# Side-chain swaps in a minibinder against ribosome-binding factor A

Target, bacterial ribosome-binding factor A: MAAKKSSTPNRGFKVADQIQRDLTELIRELKDPRIGMVTLQAVEVTPDYAHAKVFFSVLVGDADATQDALNQAAGFLRNGLFKRLHIHTVPTLHFMFDRTTERASDMNALIARAVASRSKDDDEA

Starting binder, 76 residues: SNESLEERFARVMREYDELSDEFHARKAKLAAEFDADGSVSDAEADRRLDELADRYQPRLERYERELARLADLIAQ

The target site combined a helical stretch (Gln72 to Lys83, including Gly75, Phe76, Asn79 and Phe82) with two flanking patches: Leu30 and the loop through Arg34 on one side, and the His88 to Val90 loop on the other. The binder met it with two helices. Every structure and outcome here was predicted by a model, and binding was never measured.

## Asp35→Gly/Glu64→Thr

Binder Asp35 had no consistent target contact, whereas Glu64 lay against target Phe76, hydrogen-bonded to Asn79 and formed a salt bridge with Lys83. The variant scored far below the starting design, with no reliable binding mode. Threonine lacks glutamate's reach and charge, and glycine can destabilize a helix, so either swap could have been responsible.

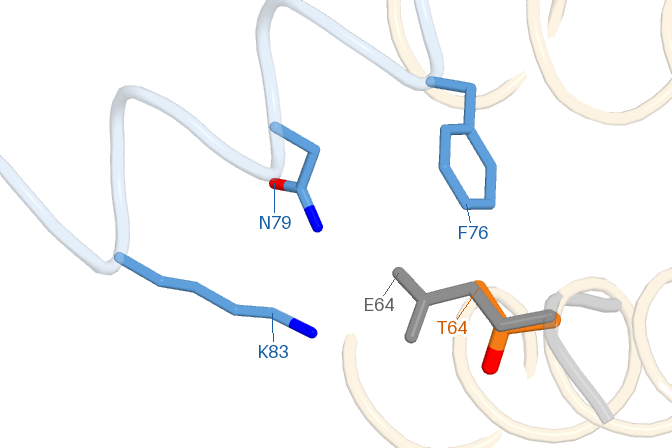
Glu64→Thr near target Phe76, Asn79 and Lys83, with the old side chain gray, the new one orange and target residues blue. These views use one predicted model apiece and draw its polar contacts as dashes; the text follows the consensus of the predictions, so the two can differ.

## Phe9→Arg/Asp17→Glu

In the binder's first helix, Phe9 rested on target Asp32 and Pro33, and Asp17 hydrogen-bonded to the backbone of target Gly75. This pair scored far below the start and could not be placed with confidence. Losing the ring or lengthening the acid may have spoiled the fit.

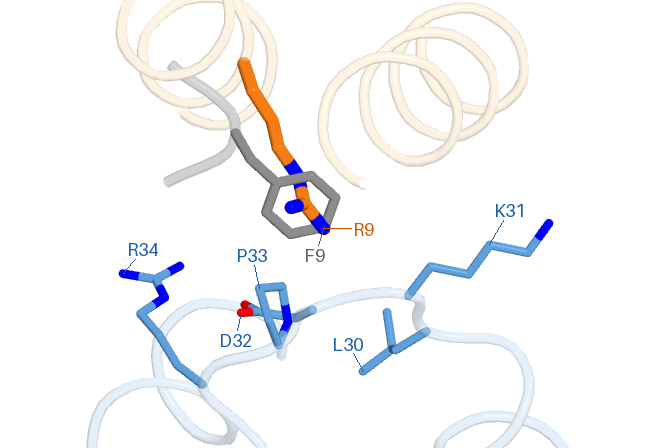
Phe9→Arg beside the target segment from Leu30 to Arg34.

## His24→Ile/Asp35→Tyr

Binder His24 sat against target Arg78 and Phe82, while Asp35 made no lasting contact. The score fell far below the start, and the pose became uncertain. Branched isoleucine may be a poor substitute for a flat ring, though the tyrosine's effect was not separated.

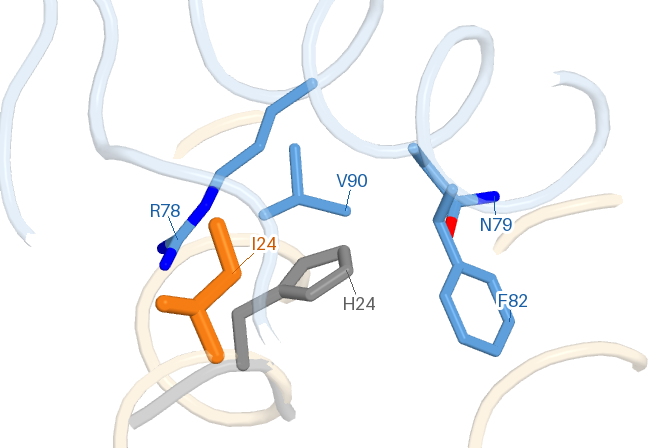
His24→Ile near target Arg78, Asn79, Phe82 and Val90.

## Phe9→Arg/Gln57→Phe

Here the binder gave up Phe9, its contact with target Asp32 and Pro33, and Gln57, which hydrogen-bonded to target Asn79 and touched Phe82. The result scored below the start. Phe57 lay against target Phe82 and Lys83 without the hydrogen bond, and Arg9 only grazed Asp32. Binder Met13 also lost target Leu30, Ala73 and Phe76, suggesting that this end of the interface had loosened.

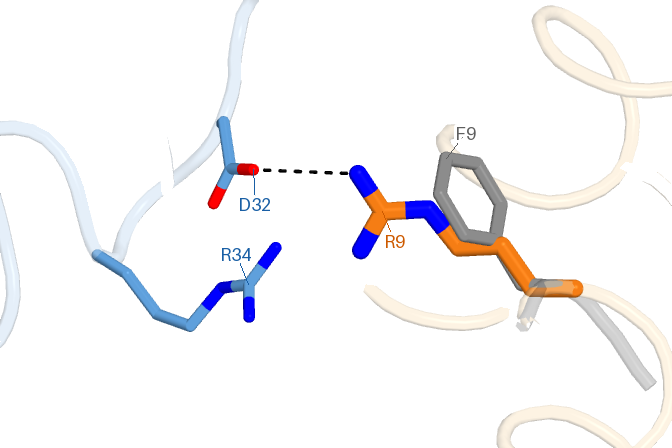
Phe9→Arg with target Asp32 and Arg34.

## Leu49→Ala/Leu60→Val

Binder Leu49 and Leu60 only brushed target His88 and Asn79, respectively. Shortening both gave a score far below the start and no dependable pose. Such light contacts do not explain that; perhaps the leucines supported the binder's own fold.

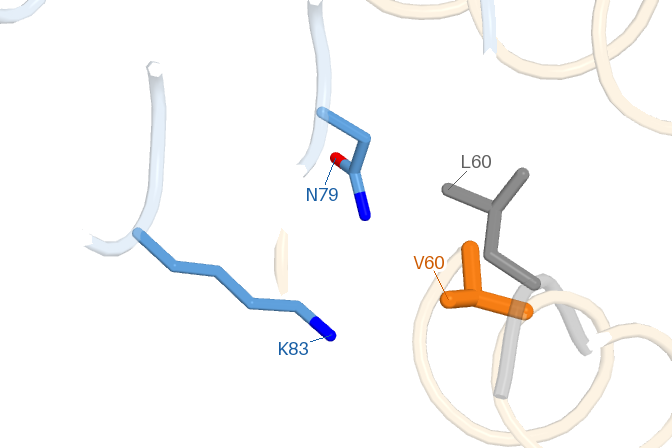
Leu60→Val near target Asn79 and Lys83.

## Ala31→Tyr

Binder Ala31 made glancing contact with target His88. With tyrosine, the design scored far below the start and had no convincing placement. There may be too little room for a large ring beside this loop.

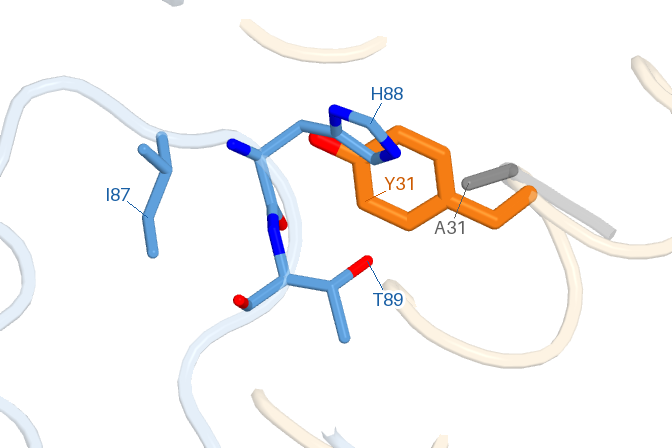
Ala31→Tyr beside target Ile87, His88 and Thr89.

## Ile74→Lys

Near the binder's C-terminus, Ile74 leaned on target Pro33. The lysine variant scored far below the start, its position unresolved. A flexible, charged side chain probably covers the nonpolar proline ring less well.

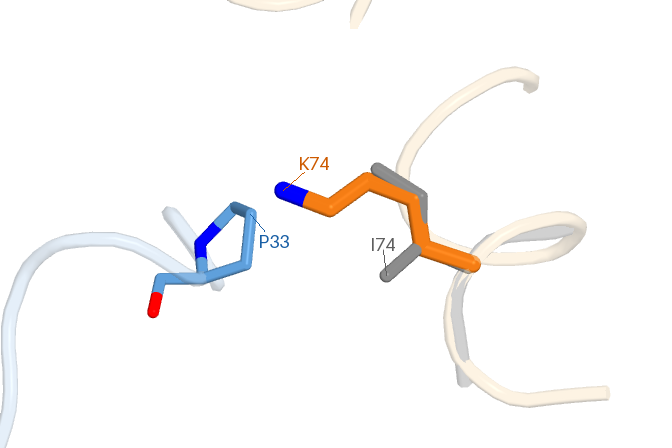
Ile74→Lys next to target Pro33.

## Ser20→Leu/Ile74→Leu

Binder Ser20 nestled against target Gly75 and hydrogen-bonded to its backbone, while Ile74 covered Pro33. Two leucines left the score far below the start, without a trustworthy pose. At position 20, leucine removes the hydroxyl and adds bulk where the helices approach closely. That is a plausible cause, although the shape of Ile74 may also matter.

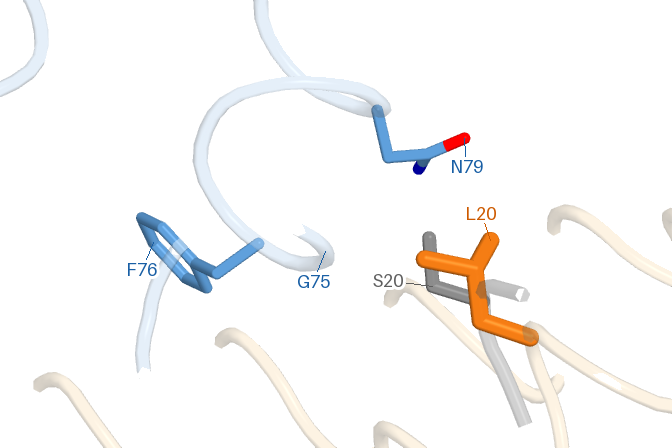
Ser20→Leu facing target Gly75, Phe76 and Asn79.

## Phe9→Asn

This swap changed only binder Phe9, the ring over target Asp32 and Pro33. It scored far below the start, and no clear binding mode emerged. Small, polar asparagine presumably could not supply the same packing surface.

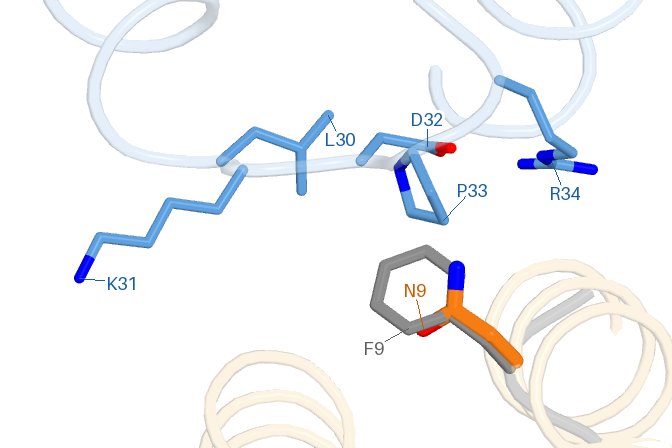
Phe9→Asn alongside target Leu30 to Arg34.

## Phe9→Met

Methionine kept binder position 9 hydrophobic while removing the ring that met target Asp32 and Pro33. Again the score was far below the start and the pose unreliable. Together with the arginine and asparagine variants, this suggests a need for aromatic shape, since rings often stack well on proline.

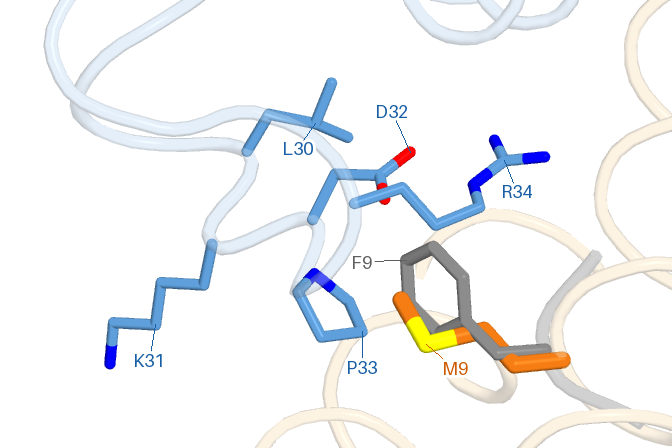
Phe9→Met near target Asp32, Pro33 and their neighbors.

## Met13→Ala/Glu61→Asp

Binder Met13 reached target Leu30, Ala73 and Phe76, whereas Glu61 scarcely met Lys83. The shortened pair scored far below the start, with no settled placement. Alanine probably left a hydrophobic gap, though the aspartate may have contributed.

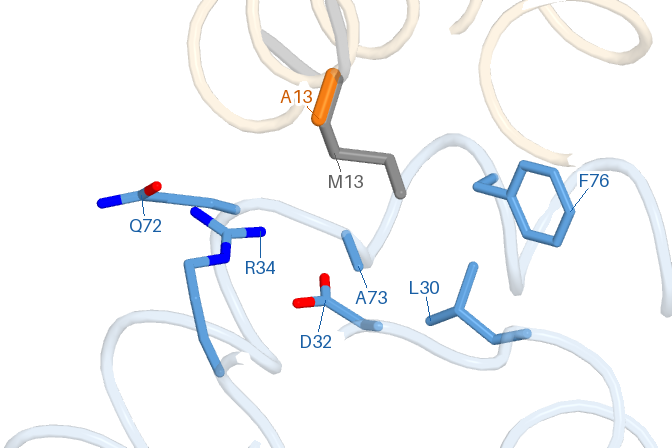
Met13→Ala amid target residues including Leu30, Ala73 and Phe76.

## Ala53→Asp

Ala53, in the binder's second helix, only skimmed target Phe82. Aspartate scored far above the start, making this the best design so far and the basis for the next variants.

Asp53 made fuller contact with Phe82, and the neighborhood shifted. Binder Lys27 now lay against target His88, hydrogen-bonding to its side chain instead of its backbone, and binder Asp46 gained a hydrogen bond to His88 as well. Binder Met13 lost target Leu30. Since an acid is no obvious partner for phenylalanine, the benefit may have been indirect, perhaps through positioning Lys27 toward the His88 loop.

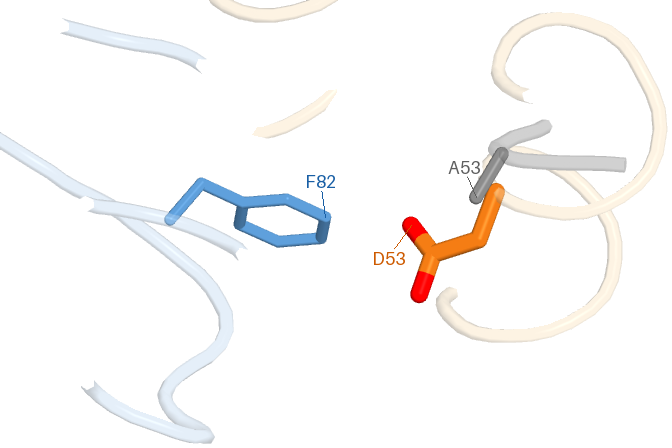
Ala53→Asp next to target Phe82.

## Glu64→Gln

Binder Glu64 linked target Phe76, Asn79 and Lys83. Glutamine, similar in size but neutral, scored far below the best design so far and yielded no credible pose. This points to the charge, and probably the Lys83 salt bridge, in keeping with the earlier threonine variant.

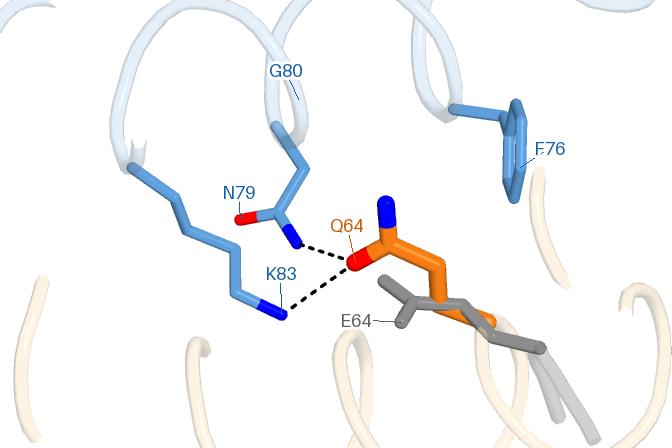
Glu64→Gln near target Phe76, Asn79, Gly80 and Lys83.

## Met13→Tyr/Leu49→His

At this stage binder Met13 touched target Ala73 and Phe76, and Leu49 rested against His88. The combination scored far below the best design so far, with the binder's placement in doubt. Rigid tyrosine may not fit where methionine did, and histidine makes a nonpolar contact more polar.

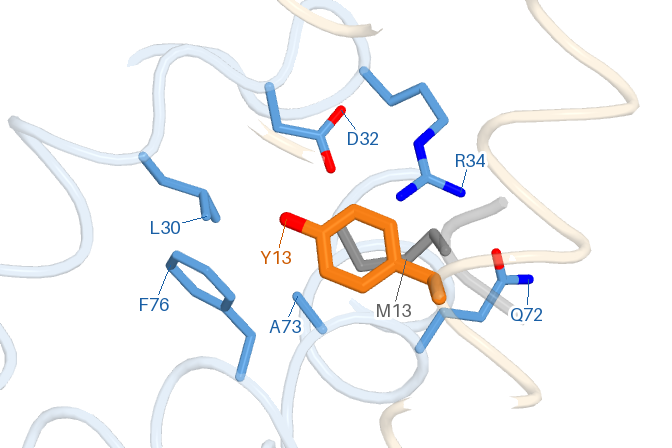
Met13→Tyr among target residues including Leu30, Ala73 and Phe76.

## His24→Ile/Gln57→Arg

Binder His24 and Gln57 both touched target Phe82 and hydrogen-bonded to Asn79, and His24 also met Arg78. Replacing them put the score far below the best design so far and left no firm pose. The ring was gone again, and arginine may have brought unwelcome positive charge near target Lys83.

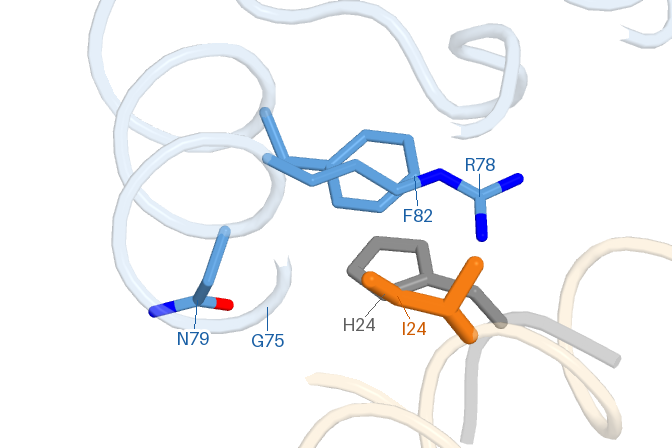
His24→Ile opposite target Gly75, Arg78, Asn79 and Phe82.

## Asp17→His/Lys27→Gln

Binder Asp17 hydrogen-bonded to the backbone of target Gly75, while Lys27 both touched and hydrogen-bonded to His88. This variant scored far below the best design so far and was not confidently docked. Histidine could crowd the target helix, and shorter, neutral glutamine might fail to hold the loop.

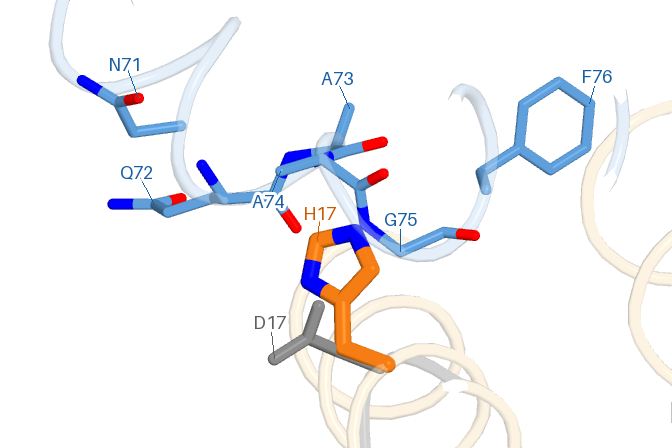
Asp17→His beside target Asn71 to Phe76.

## Asp17→Asn/His24→Phe

Binder Asp17 met the backbone of target Gly75, and His24 lay on Arg78 and Phe82 with a hydrogen bond to Asn79. The pair scored above the best design so far, and both swaps were carried forward.

Asn17 hydrogen-bonded to the backbone of target Gln72, Gly75 and Phe76, plausibly because an amide can donate as well as accept. Phe24 gave up the hydrogen bond but spread across target Arg78, Asn79, Phe82 and Val90, keeping a flat ring where isoleucine had not. Binder Met13 regained target Leu30, while Lys27 lost its bond to the His88 side chain and Gln57 its contact with Phe82. Neither swap was tested alone, so the credit cannot be divided.

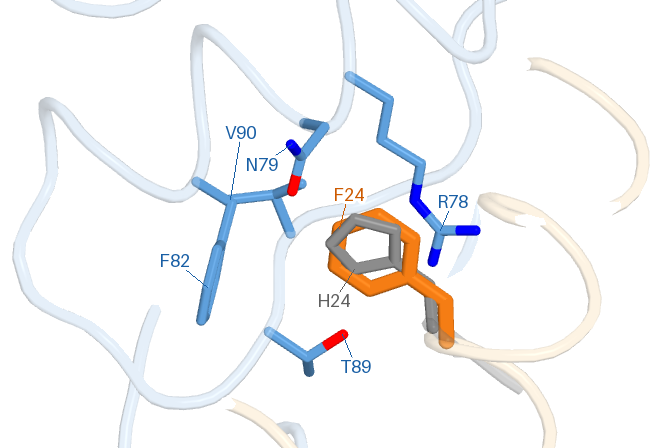
His24→Phe with target Arg78, Asn79, Phe82, Thr89 and Val90.

## Asn17→Glu/Asp46→Gln

Binder Asn17 bonded to the target backbone at Gln72, Gly75 and Phe76, and Asp46 to target His88. Swapping both scored far below the best design so far, with no reliable pose. Glutamate is longer and lacks the amide donor, while glutamine drops the charge beside His88; either could account for the result.

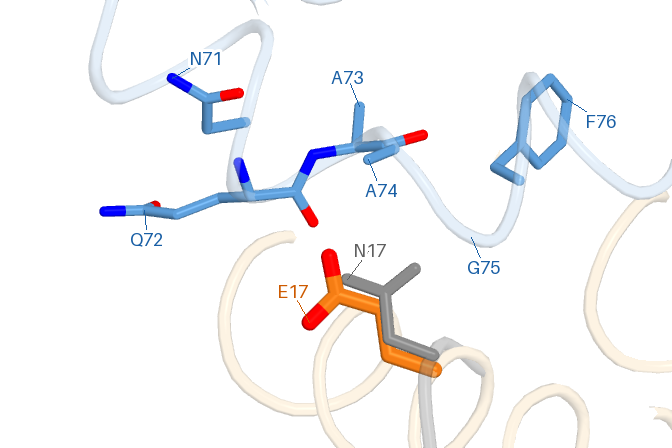
Asn17→Glu beside target Asn71 to Phe76.

## What this target wants from a binder

The best design overall carried Asp17→Asn/His24→Phe/Ala53→Asp. It scored far above the start and had a confidently predicted interface.

Final binder: SNESLEERFARVMREYNELSDEFFARKAKLAAEFDADGSVSDAEADRRLDELDDRYQPRLERYERELARLADLIAQ

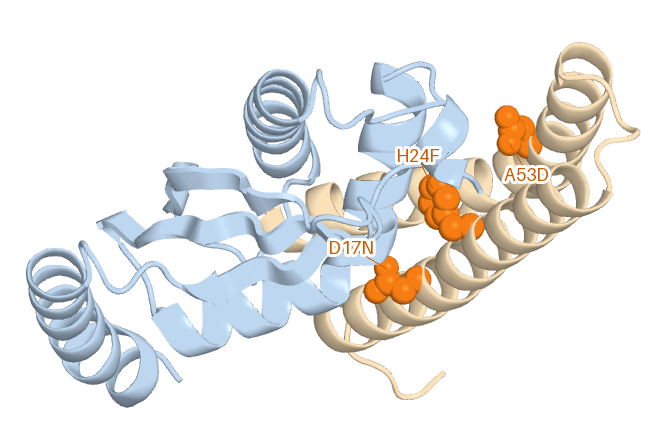
The final complex, with the target pale blue, the binder pale orange and the changed side chains as orange spheres.

The predictions favored nonpolar cover at one end of the site: binder Phe9 and Ile74 on target Pro33, and Met13 against Leu30, Ala73 and Phe76. In the middle, they favored compact polar side chains, binder Asn17 and Ser20, against the target backbone around Gly75. Binder Tyr16, Gln57 and Glu64 hydrogen-bonded to target Asn79, and position 64 appeared to need a negative charge facing Lys83.

At the other end, the favored arrangement put binder Phe23, Phe24, Lys27 and Asp53 around target Phe82, with Lys27, Asp46 and Leu49 engaging His88. Asp53 was the only improvement isolated by a single swap.

The clearest things to avoid, according to the model, were removing the ring at binder position 9, neutralizing 64, and placing lysine at 74 or tyrosine at 31. Paired swaps argued more tentatively against larger residues at 17 and 20, isoleucine at 24, and alanine or tyrosine at 13.